Reshaping a minibinder for methylmalonyl-CoA epimerase

The target is methylmalonyl-CoA epimerase from Actinomycetota: MNIRRVNHLGIVVHDLDKAMRSFTDNLGLELDHIERYGDELDIAFLPCGETLVELIKPLTDRGFNAHYLRQQGPGIQHVAFEVDDLEAALEELAARGVEPMGDAPMPGAGGTRIAFLDPKAFGGILVELCEQIS

The starting design is a 74-residue minibinder: MEFETLDELKSAIRSSISSSSPSELRRLSSSLVSYIRRFARRQRESGDGIDDDDNEDLIYLHMEIYYRILPQER

The two are predicted to dock like this:
């Protein structure tokens, strides 16, 4: 597979407005937009070079982002690497014994298709692969 | 064992996690992860796949299994 770049860091937060102001006021990043992902998340996209800082606010008590926030507090929850062909990448990973979690591929924010990889393969680090659709 | 609903799967996996020592869970982990994957496959094959909320719950169950066994790999 070919890794194009680090697409984003997924950072889970309690208060999206406060987090956005922290990054814009203190680091000079600019908000690109906010996306509602399903009924589950509000996601703020803050570009930084070729990489996005994604601030993620869970809207419900369900799902791994809400559980992470409740158990770990705010933090960098995952890193996403961009690939050209997600299915081909997943096939190569399967040959190496690395499997995705849940039902993958799945829709991602920002017009992507994504897969979260079994953290066993990365020493507990949650890795996402994403493919930009457009 | 095949689960018909997500709630049945969640209950069974969480029961296994709570009733097992880390050593027992390590031995069961690939079976438990396999159940999660088979459930996801059946849901995909039966229709529109898994709703996004439910898929995030499946991902969390997988992560919960992993984090209970990681320090015991040695």
């Amino acid at each position: 597979m070919n890794i194009r770049r680090v697409n984003h860091l997924g950072i889970v937060v309690h208060d999206l407005d406060k987090a956005m102001r922290s990054f814009t006021d203190n680091l000079g990043l600019e908000l690109d937009h906010i996306e509602r992902y399903g009924d589950e998340l509000d996601i703020a996209f803050l570009p930084c070079g070729e990489t996005l800082v994604e601030l993620i606010k869970p809207l419900t008590d369900r799902g791994f982002n809400a559980h992470y926030l409740r158990q770990q507090g705010p933090g960098i929850q995952h890193v996403a690497f961009e690939v050209d062909d997600l299915e081909a990448a997943l096939e190569e990973l399967a040959a190496r014994g690395v499997e995705p979690m849940g039902d993958a591929p799945m829709p991602g924010a920002g017009g992507t298709r994504i897969a979260f990889l079994d953290p066993k393969a990365f020493g507990g680090i949650l890795v996402e692969l994403c493919e930009q659709i457009s | 064992m095949e689960f018909e609903t997500l709630d049945e799967l969640k209950s069974a996996i969480r029961s296994s996690i709570s009733s097992s020592s880390p050593s027992e869970l390590r031995r069961l982990s690939s079976s438990l992860v396999s159940y999660i994957r088979r459930f996801a496959r059946r849901q995909r094959e039966s229709g529109d796949g898994i709703d996004d909320d439910d898929n995030e719950d499946l991902i969390y169950l997988h992560m919960e299994i992993y984090y209970r066994i990681l320090p015991q790999e040695r």

The site on the target includes a helical stretch bearing Phe64, His67 and Arg70, with Arg62 in a loop just before it. Nearby are Tyr37, Glu40 and Leu41 on strands, a segment from Glu99 to Pro107, and a patch formed by Asp118, Pro119, Lys120 and Gly124. The binder meets this surface mainly with its third helix, helped by its second.

Every structure and every effect on binding described here comes from computation, not experiment. Each swap changes a binder residue, and each mutant is compared with the baseline, the best design up to that point.

Asp54His changes a third-helix residue that forms a salt bridge with target Arg62. Does predicted binding survive the swap? Yes, intact, and the starting design remains the baseline. The histidine only grazes Arg62, which suggests that this bridge is dispensable on its own.

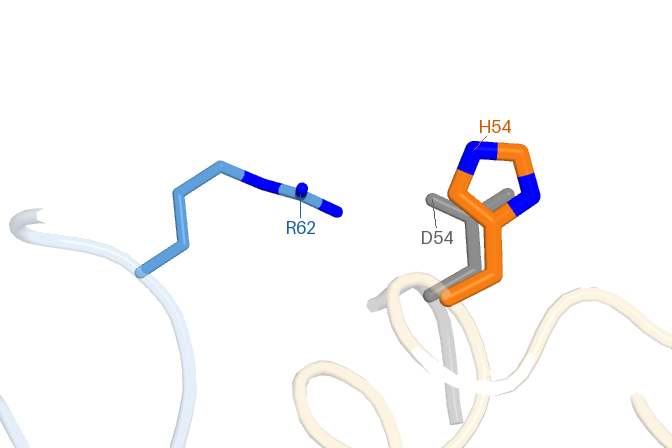
Asp54His beside target Arg62, with the old side chain in gray, the new one in orange and the target in blue. Only one of the repeated predictions is pictured each time, with dashes for its possible hydrogen bonds; a bond that most other predictions lack is treated as absent in the text.

Ile50Leu/Asp53Gly/Glu73Ala alters a loop residue that brushes target Asp103, a third-helix acid lying against target Glu40, and a tail residue with no lasting contact. Is this mutant a predicted improvement? No, it is on par and is not kept. Leu50 still brushes Asp103, Ala73 stays free, and Gly53 removes a pairing of like charges. Binder Asp51 replaces Asp57 in a bridge to target Arg62, and binder Asp52 meets target Tyr37, so the gains and losses may cancel.

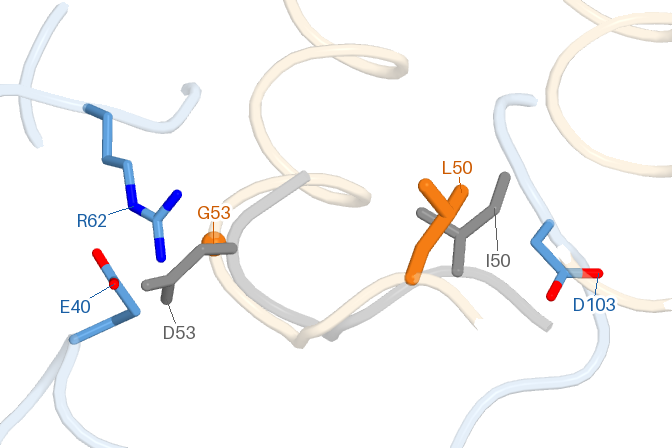
Asp53Gly and Ile50Leu with target Glu40, Arg62 and Asp103.

Asp54Gln/Glu56His/Ile59Tyr changes three third-helix residues. Asp54 pairs with target Arg62, Glu56 rests on target Phe64 near Glu40, and Ile59 sits against target Phe64 and Met101. Is it correct to expect this mutant to outperform the baseline? No, it is predicted to bind far worse, and no reliable binding arrangement emerges. A bulky tyrosine may not fit where Ile59 sits, but the three swaps cannot be separated.

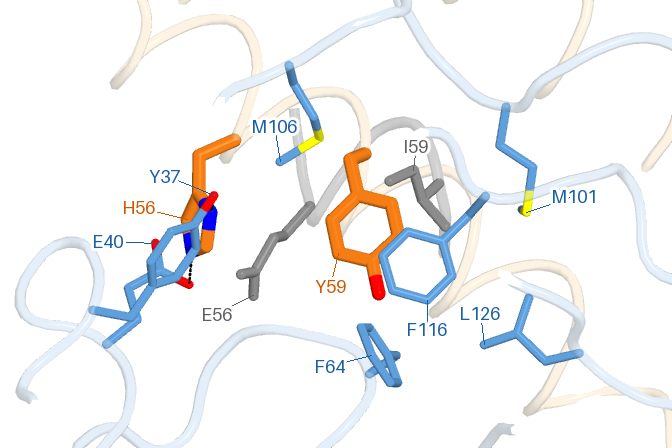
Ile59Tyr and Glu56His among target residues including Tyr37, Glu40, Phe64 and Met101.

Ile59Leu changes only that residue against target Phe64 and Met101. Does binding hold up in the model? No, it weakens, and the binder's position becomes uncertain. Leucine is as large and as nonpolar as isoleucine but branches one carbon farther out, so the likely lesson is that this spot is sensitive to shape.

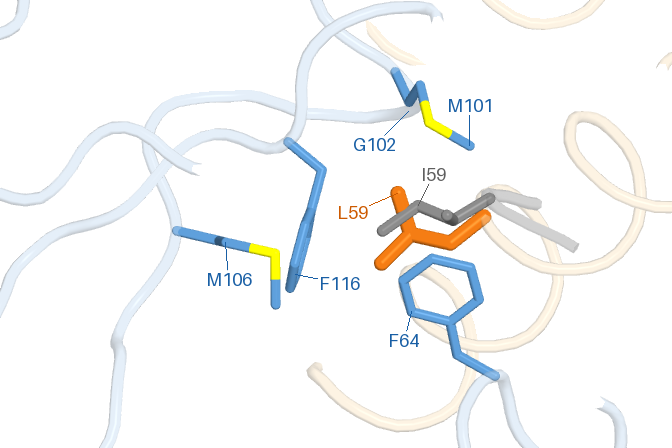
Ile59Leu with target Phe64, Met101, Met106 and Phe116.

His62Arg replaces a third-helix ring that lies against target Met101 and Asp118 and hydrogen-bonds to the latter. Is it an improvement in predicted binding? No, it is a step backward, with no dependable model of the complex. Arginine might seem a natural partner for an aspartate, but its long, flexible chain may be a poor substitute for a ring against Met101.

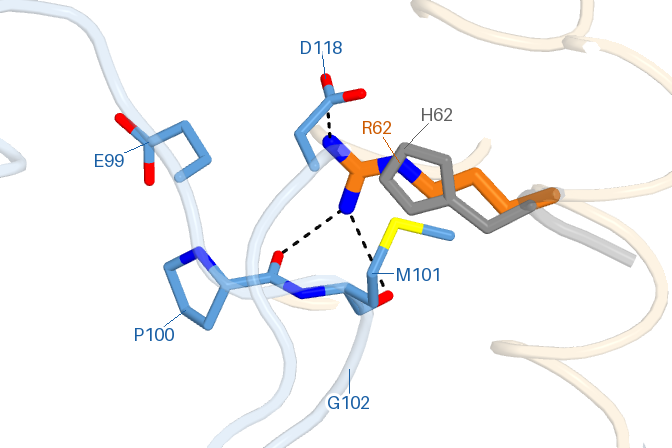
His62Arg near target Glu99, Met101 and Asp118.

Arg44Glu/Asp57Glu/Ile59Val reverses the charge of a second-helix residue bridged to target Asp103. It also lengthens Asp57, which bonds to target Arg62 and the Gly63 backbone, and shortens Ile59 against target Phe64 and Met101. Should we expect it to beat the baseline? No, it is predicted to underperform, and its placement is unresolved. Repulsion from Asp103 and a gap left by valine are both plausible causes.

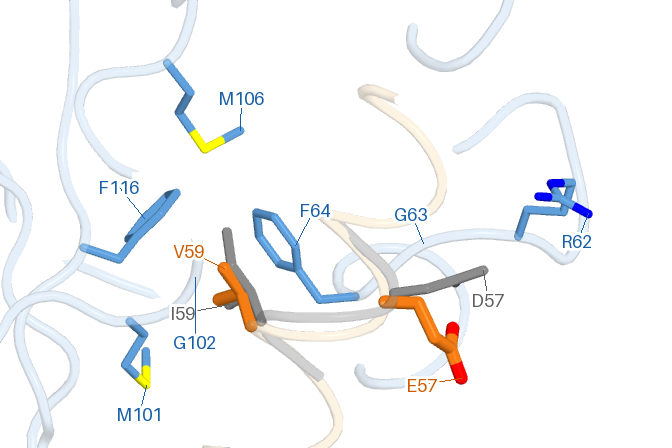
Ile59Val and Asp57Glu with target Arg62, Gly63, Phe64 and Met101.

Asp53Ala/His62Tyr removes the acid beside target Glu40 and changes the ring against target Met101 and Asp118. Does modelled binding come through intact? Yes, it is about the same, so the baseline stands. Ala53 still touches Glu40, and Tyr62 keeps both the packing and the hydrogen bond. Binder Val33 also reaches Met101, while binder Arg37 moves from target Glu99 to Pro100 and Gly102. Set beside the arginine result, this suggests that position 62 suits a ring that can hydrogen-bond.

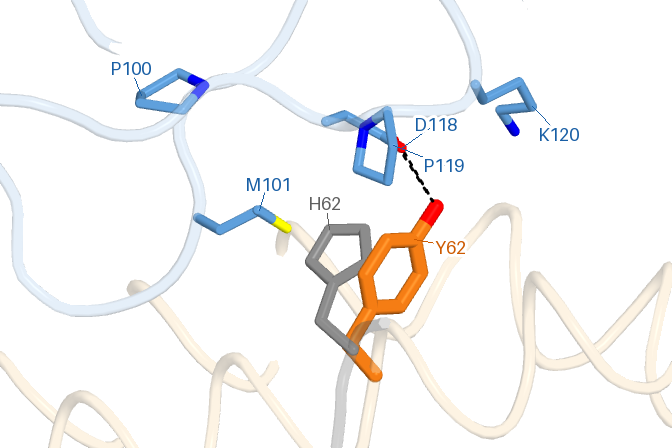
His62Tyr with target Met101, Asp118, Pro119 and Lys120.

Arg44Ile/Asp53Val/Tyr67Phe removes three polar groups: the partner of target Asp103, the acid next to target Glu40, and a hydroxyl on a residue that hydrogen-bonds to the target's Gly124 backbone. Does it improve on the baseline in the prediction? No, it falls behind, and the binder finds no trustworthy position. Both mutants that replace Arg44 fare worse, hinting that its bridge matters, though neither tests it alone.

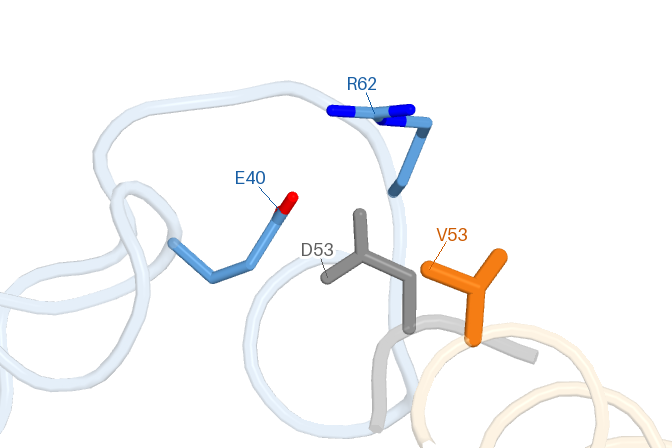
Asp53Val near target Glu40 and Arg62.

Ala40Pro/Glu56Gln/Leu70Gly changes a second-helix alanine touching target Asp103, the glutamate on target Phe64, and a loop leucine with no regular partner. Is it fair to predict that this mutant outperforms the baseline? No, it underperforms, and the model cannot place it with confidence. Proline often distorts a helix and may do so here, but the other swaps could contribute.

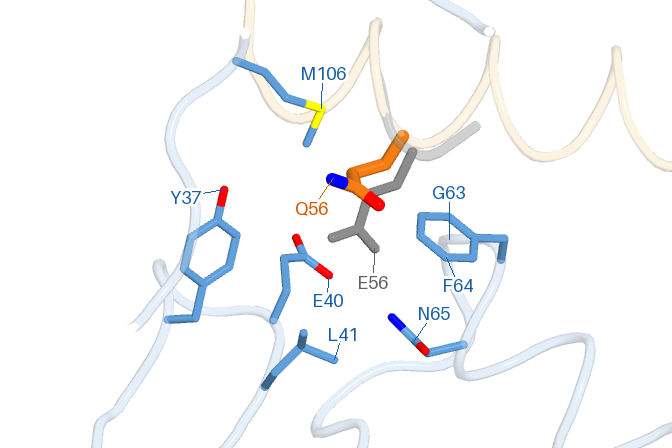
Glu56Gln with target Tyr37, Glu40, Leu41 and Phe64.

Asp53Gly, now by itself, removes the side chain that crowds target Glu40 with a like charge. Does predicted binding survive? Yes, essentially unchanged, and the swap is not adopted. Gly53 only skims target Glu40 and Arg62. Again binder Asp51 takes over from Asp57 at Arg62 and binder Asp52 reaches target Tyr37, so this swap alone is enough for that rearrangement. Relieving the repulsion apparently brings no net benefit.

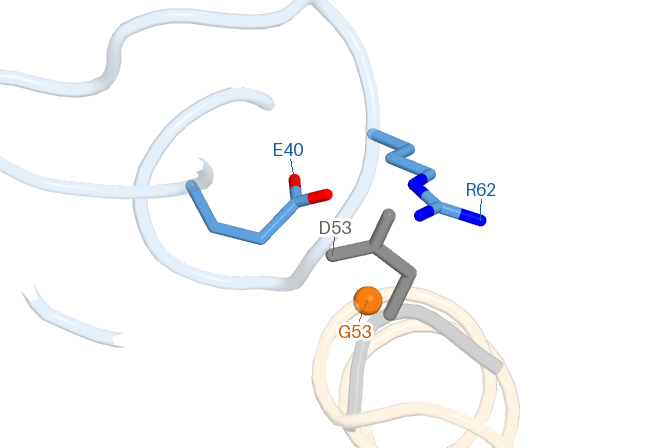
Asp53Gly with target Glu40 and Arg62.

Leu6Lys puts a positive charge on the first helix, where leucine makes only glancing contact with target Arg62. Is this a computed improvement? No, it is a step backward. Lys6 has no lasting contact with the target, and binder Asp54 and Asp57 both lose their bridges to Arg62. The lysine may compete for those acids or disturb the binder's own packing, but the contacts do not settle the cause.

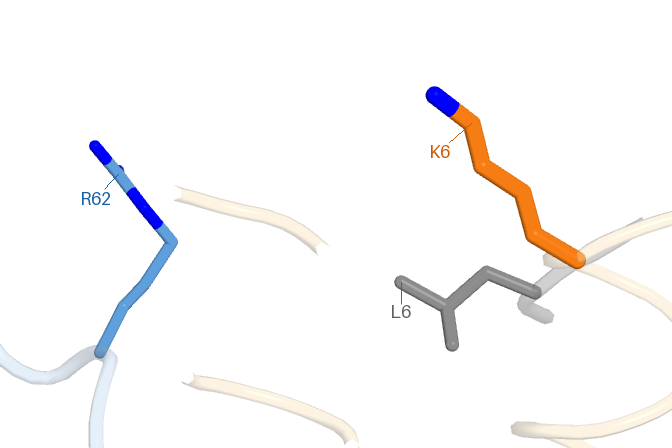
Leu6Lys and target Arg62.

Arg14Gln/Asp54Asn/Ile59Phe alters a first-helix residue that grazes target His67, an acid bridged to target Arg62, and the isoleucine against target Phe64 and Met101. Is it correct to expect stronger binding? No, the prediction is weaker, with no well-defined complex. Tyrosine, leucine, valine and phenylalanine at position 59 have now all appeared in poorer mutants. That fits a need for isoleucine's shape, although only leucine is tested alone.

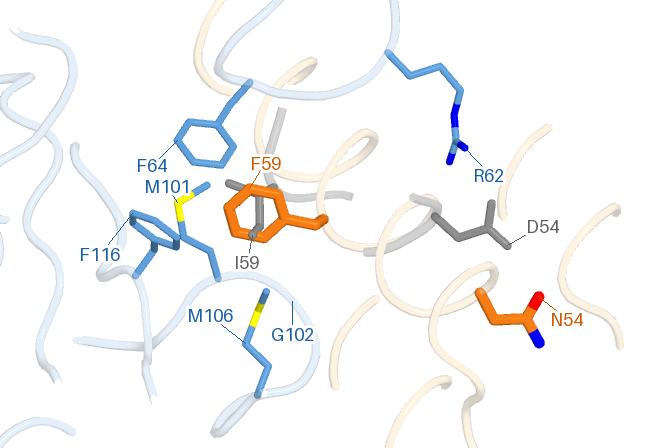
Ile59Phe and Asp54Asn with target Arg62, Phe64, Met101 and Phe116.

Ala40Ile/Met63Leu/Tyr66Phe changes the alanine at target Asp103 and two third-helix residues. Met63 lies against target Phe64, Met101 and Leu126, while Tyr66 covers target Pro119, Lys120 and Gly124 and hydrogen-bonds to the Gly124 backbone. Does predicted binding survive these swaps? Yes, and it improves, making this mutant the baseline.

Ile40 reaches target Gly102 as well as Asp103, Leu63 trades Leu126 for Pro119, and Phe66 keeps its three neighbors without the hydrogen bond. Binder Ile59 gains target Met106, while binder Asp53 leaves Glu40 and Asp54 loses its bridge. A better nonpolar fit probably explains the gain, but no single swap can claim it.

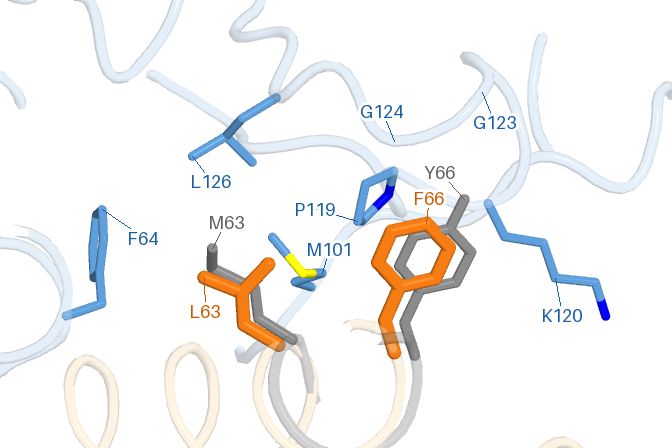
Tyr66Phe and Met63Leu with target Phe64, Met101, Pro119, Lys120, Gly124 and Leu126.

Glu56Met/Tyr60Glu changes two third-helix residues that rest on target Phe64, with Tyr60 also touching target His67. Is the pair a predicted improvement over the new baseline? Yes, and both swaps are carried forward.

Met56 spreads across target Tyr37, Leu41 and Phe64. Glu60 retains Phe64 and His67, hydrogen-bonds to the target's Gly63 backbone and forms a salt bridge with target Arg70. Binder Asp52 meets target Pro107, Asp53 and Asp54 recover their earlier contacts, and Ile59 loses Met106. The pair seems to match each surface better, with a nonpolar chain in a nonpolar patch and an acid near a base, though their separate shares are unknown.

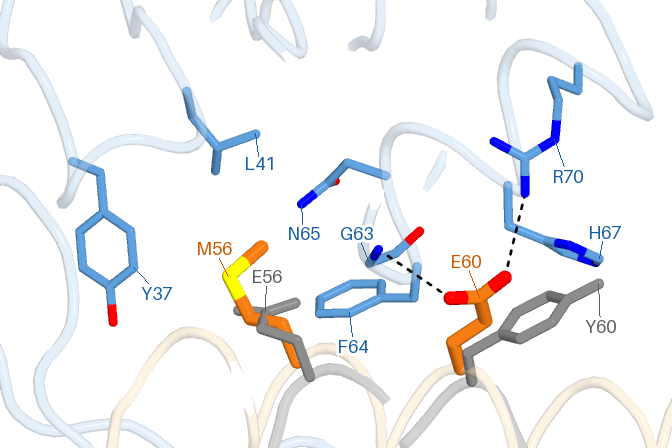
Tyr60Glu and Glu56Met with target Tyr37, Leu41, Gly63, Phe64, His67 and Arg70.

Asp52Ile replaces a third-helix acid that now rests on target Pro107. Is it correct to say that this mutant outperforms the baseline in the model? It is, and the mutant becomes the baseline. Ile52 touches both Pro107 and target Tyr37, rings that probably suit a hydrocarbon better than a charge. Next door, binder Asp53 settles against target Gly38 and Asp39 and hydrogen-bonds to the Asp39 backbone. This gain traces to a single swap.

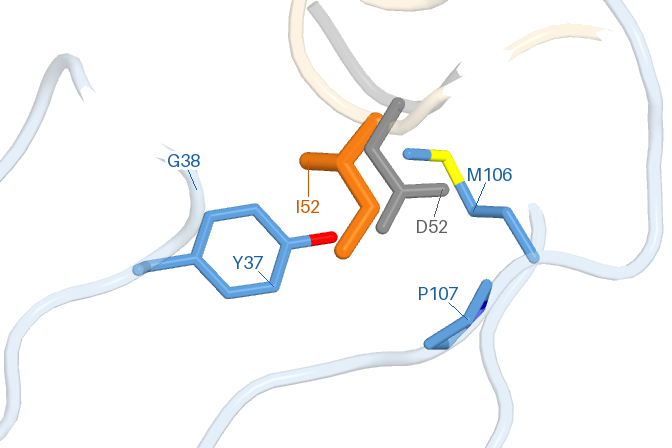
Asp52Ile with target Tyr37, Gly38, Met106 and Pro107.

Ser29Glu adds an acid to the second helix, where serine has no sustained contact with the target. Does predicted binding stay intact? Yes, at about the same level, and the baseline is retained. Glu29 forms a salt bridge with target Lys120, but such a bridge at the rim may do little more than replace interactions with water.

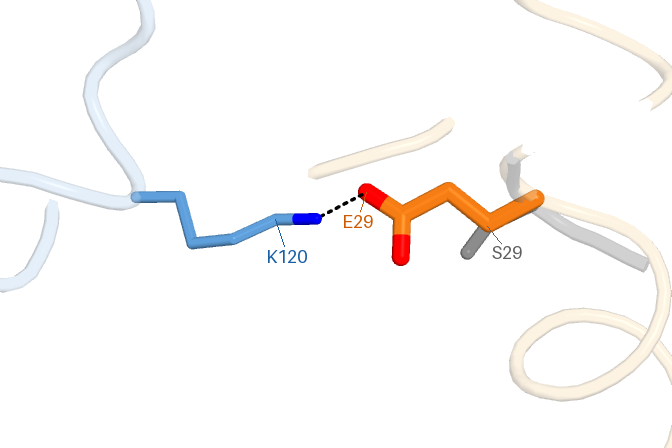
Ser29Glu and target Lys120.

Ser29Glu/Asp57Ile/Tyr67Asp combines the swap at that unengaged serine with changes to Asp57, bonded to target Arg62 and the Gly63 backbone, and Tyr67, which now only skims target Gly124. Is this a predicted improvement? No, it is on par and is set aside.

Glu29 bridges to target Lys120 but also nears the like-charged Asp118. Ile57 leans on Arg62, and Asp67 hydrogen-bonds to target His67. Binder Asp54 loses its bridge to Arg62, while binder Lys10 no longer sits close to that positive charge. With both Arg62 bridges gone at no net cost, their loss may not be the whole explanation for Leu6Lys.

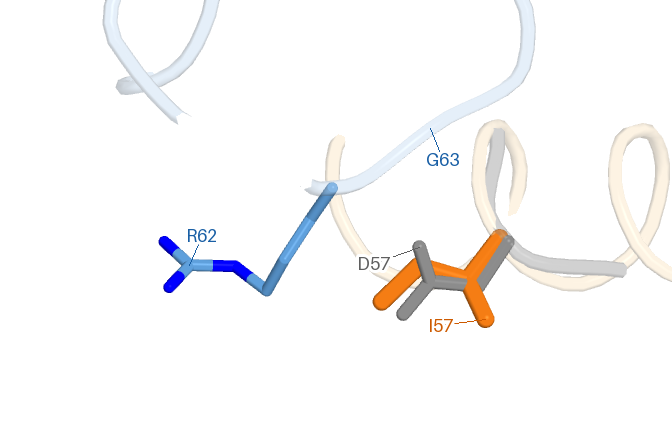
Asp57Ile with target Arg62 and Gly63.

The best design overall carries Ala40Ile/Asp52Ile/Glu56Met/Tyr60Glu/Met63Leu/Tyr66Phe. It is predicted to bind far better than the starting design, through a confidently modelled interface.

Its sequence is: MEFETLDELKSAIRSSISSSSPSELRRLSSSLVSYIRRFIRRQRESGDGIDIDDNMDLIELHLEIFYRILPQER

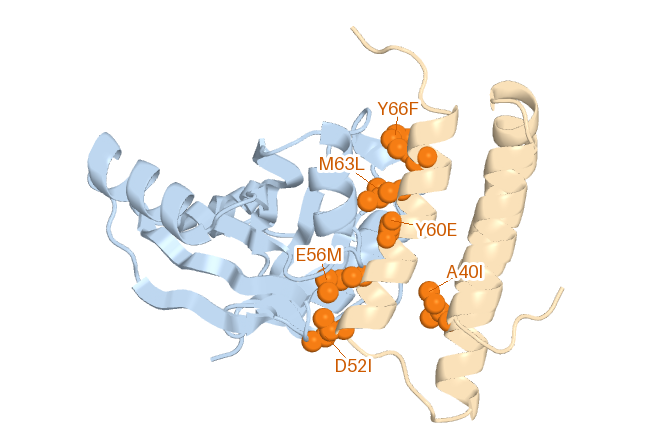
The whole final complex, with the target in pale blue, the binder in pale orange and the side chains that differ from the start as orange spheres.

The predictions favor a binder that lays a largely nonpolar helix face across this site. They favor Ile52 against target Tyr37 and Pro107, Met56 against target Tyr37, Leu41 and Phe64, and Ile59 and Leu63 against target Phe64 and Met101. Binder Phe66 covers the target's Pro119 patch, and Ile40 reaches target Gly102 and Asp103. Of these, only Ile52 and Ile59 are supported by single swaps.

Around that core, the predictions favor histidine or tyrosine at binder position 62 for target Met101 and Asp118, and an acid at position 60 for target Arg70. They also lean toward keeping binder Arg44 opposite target Asp103, where binder Asn55 bonds to the backbone. Individual bridges to target Arg62 look negotiable, and neither adding a bridge to target Lys120 nor removing the binder's charge at position 53 gives a predicted gain. On the binder, the modelled results argue against replacing Ile59, against arginine at 62 or lysine at 6 and, less certainly, against proline at 40.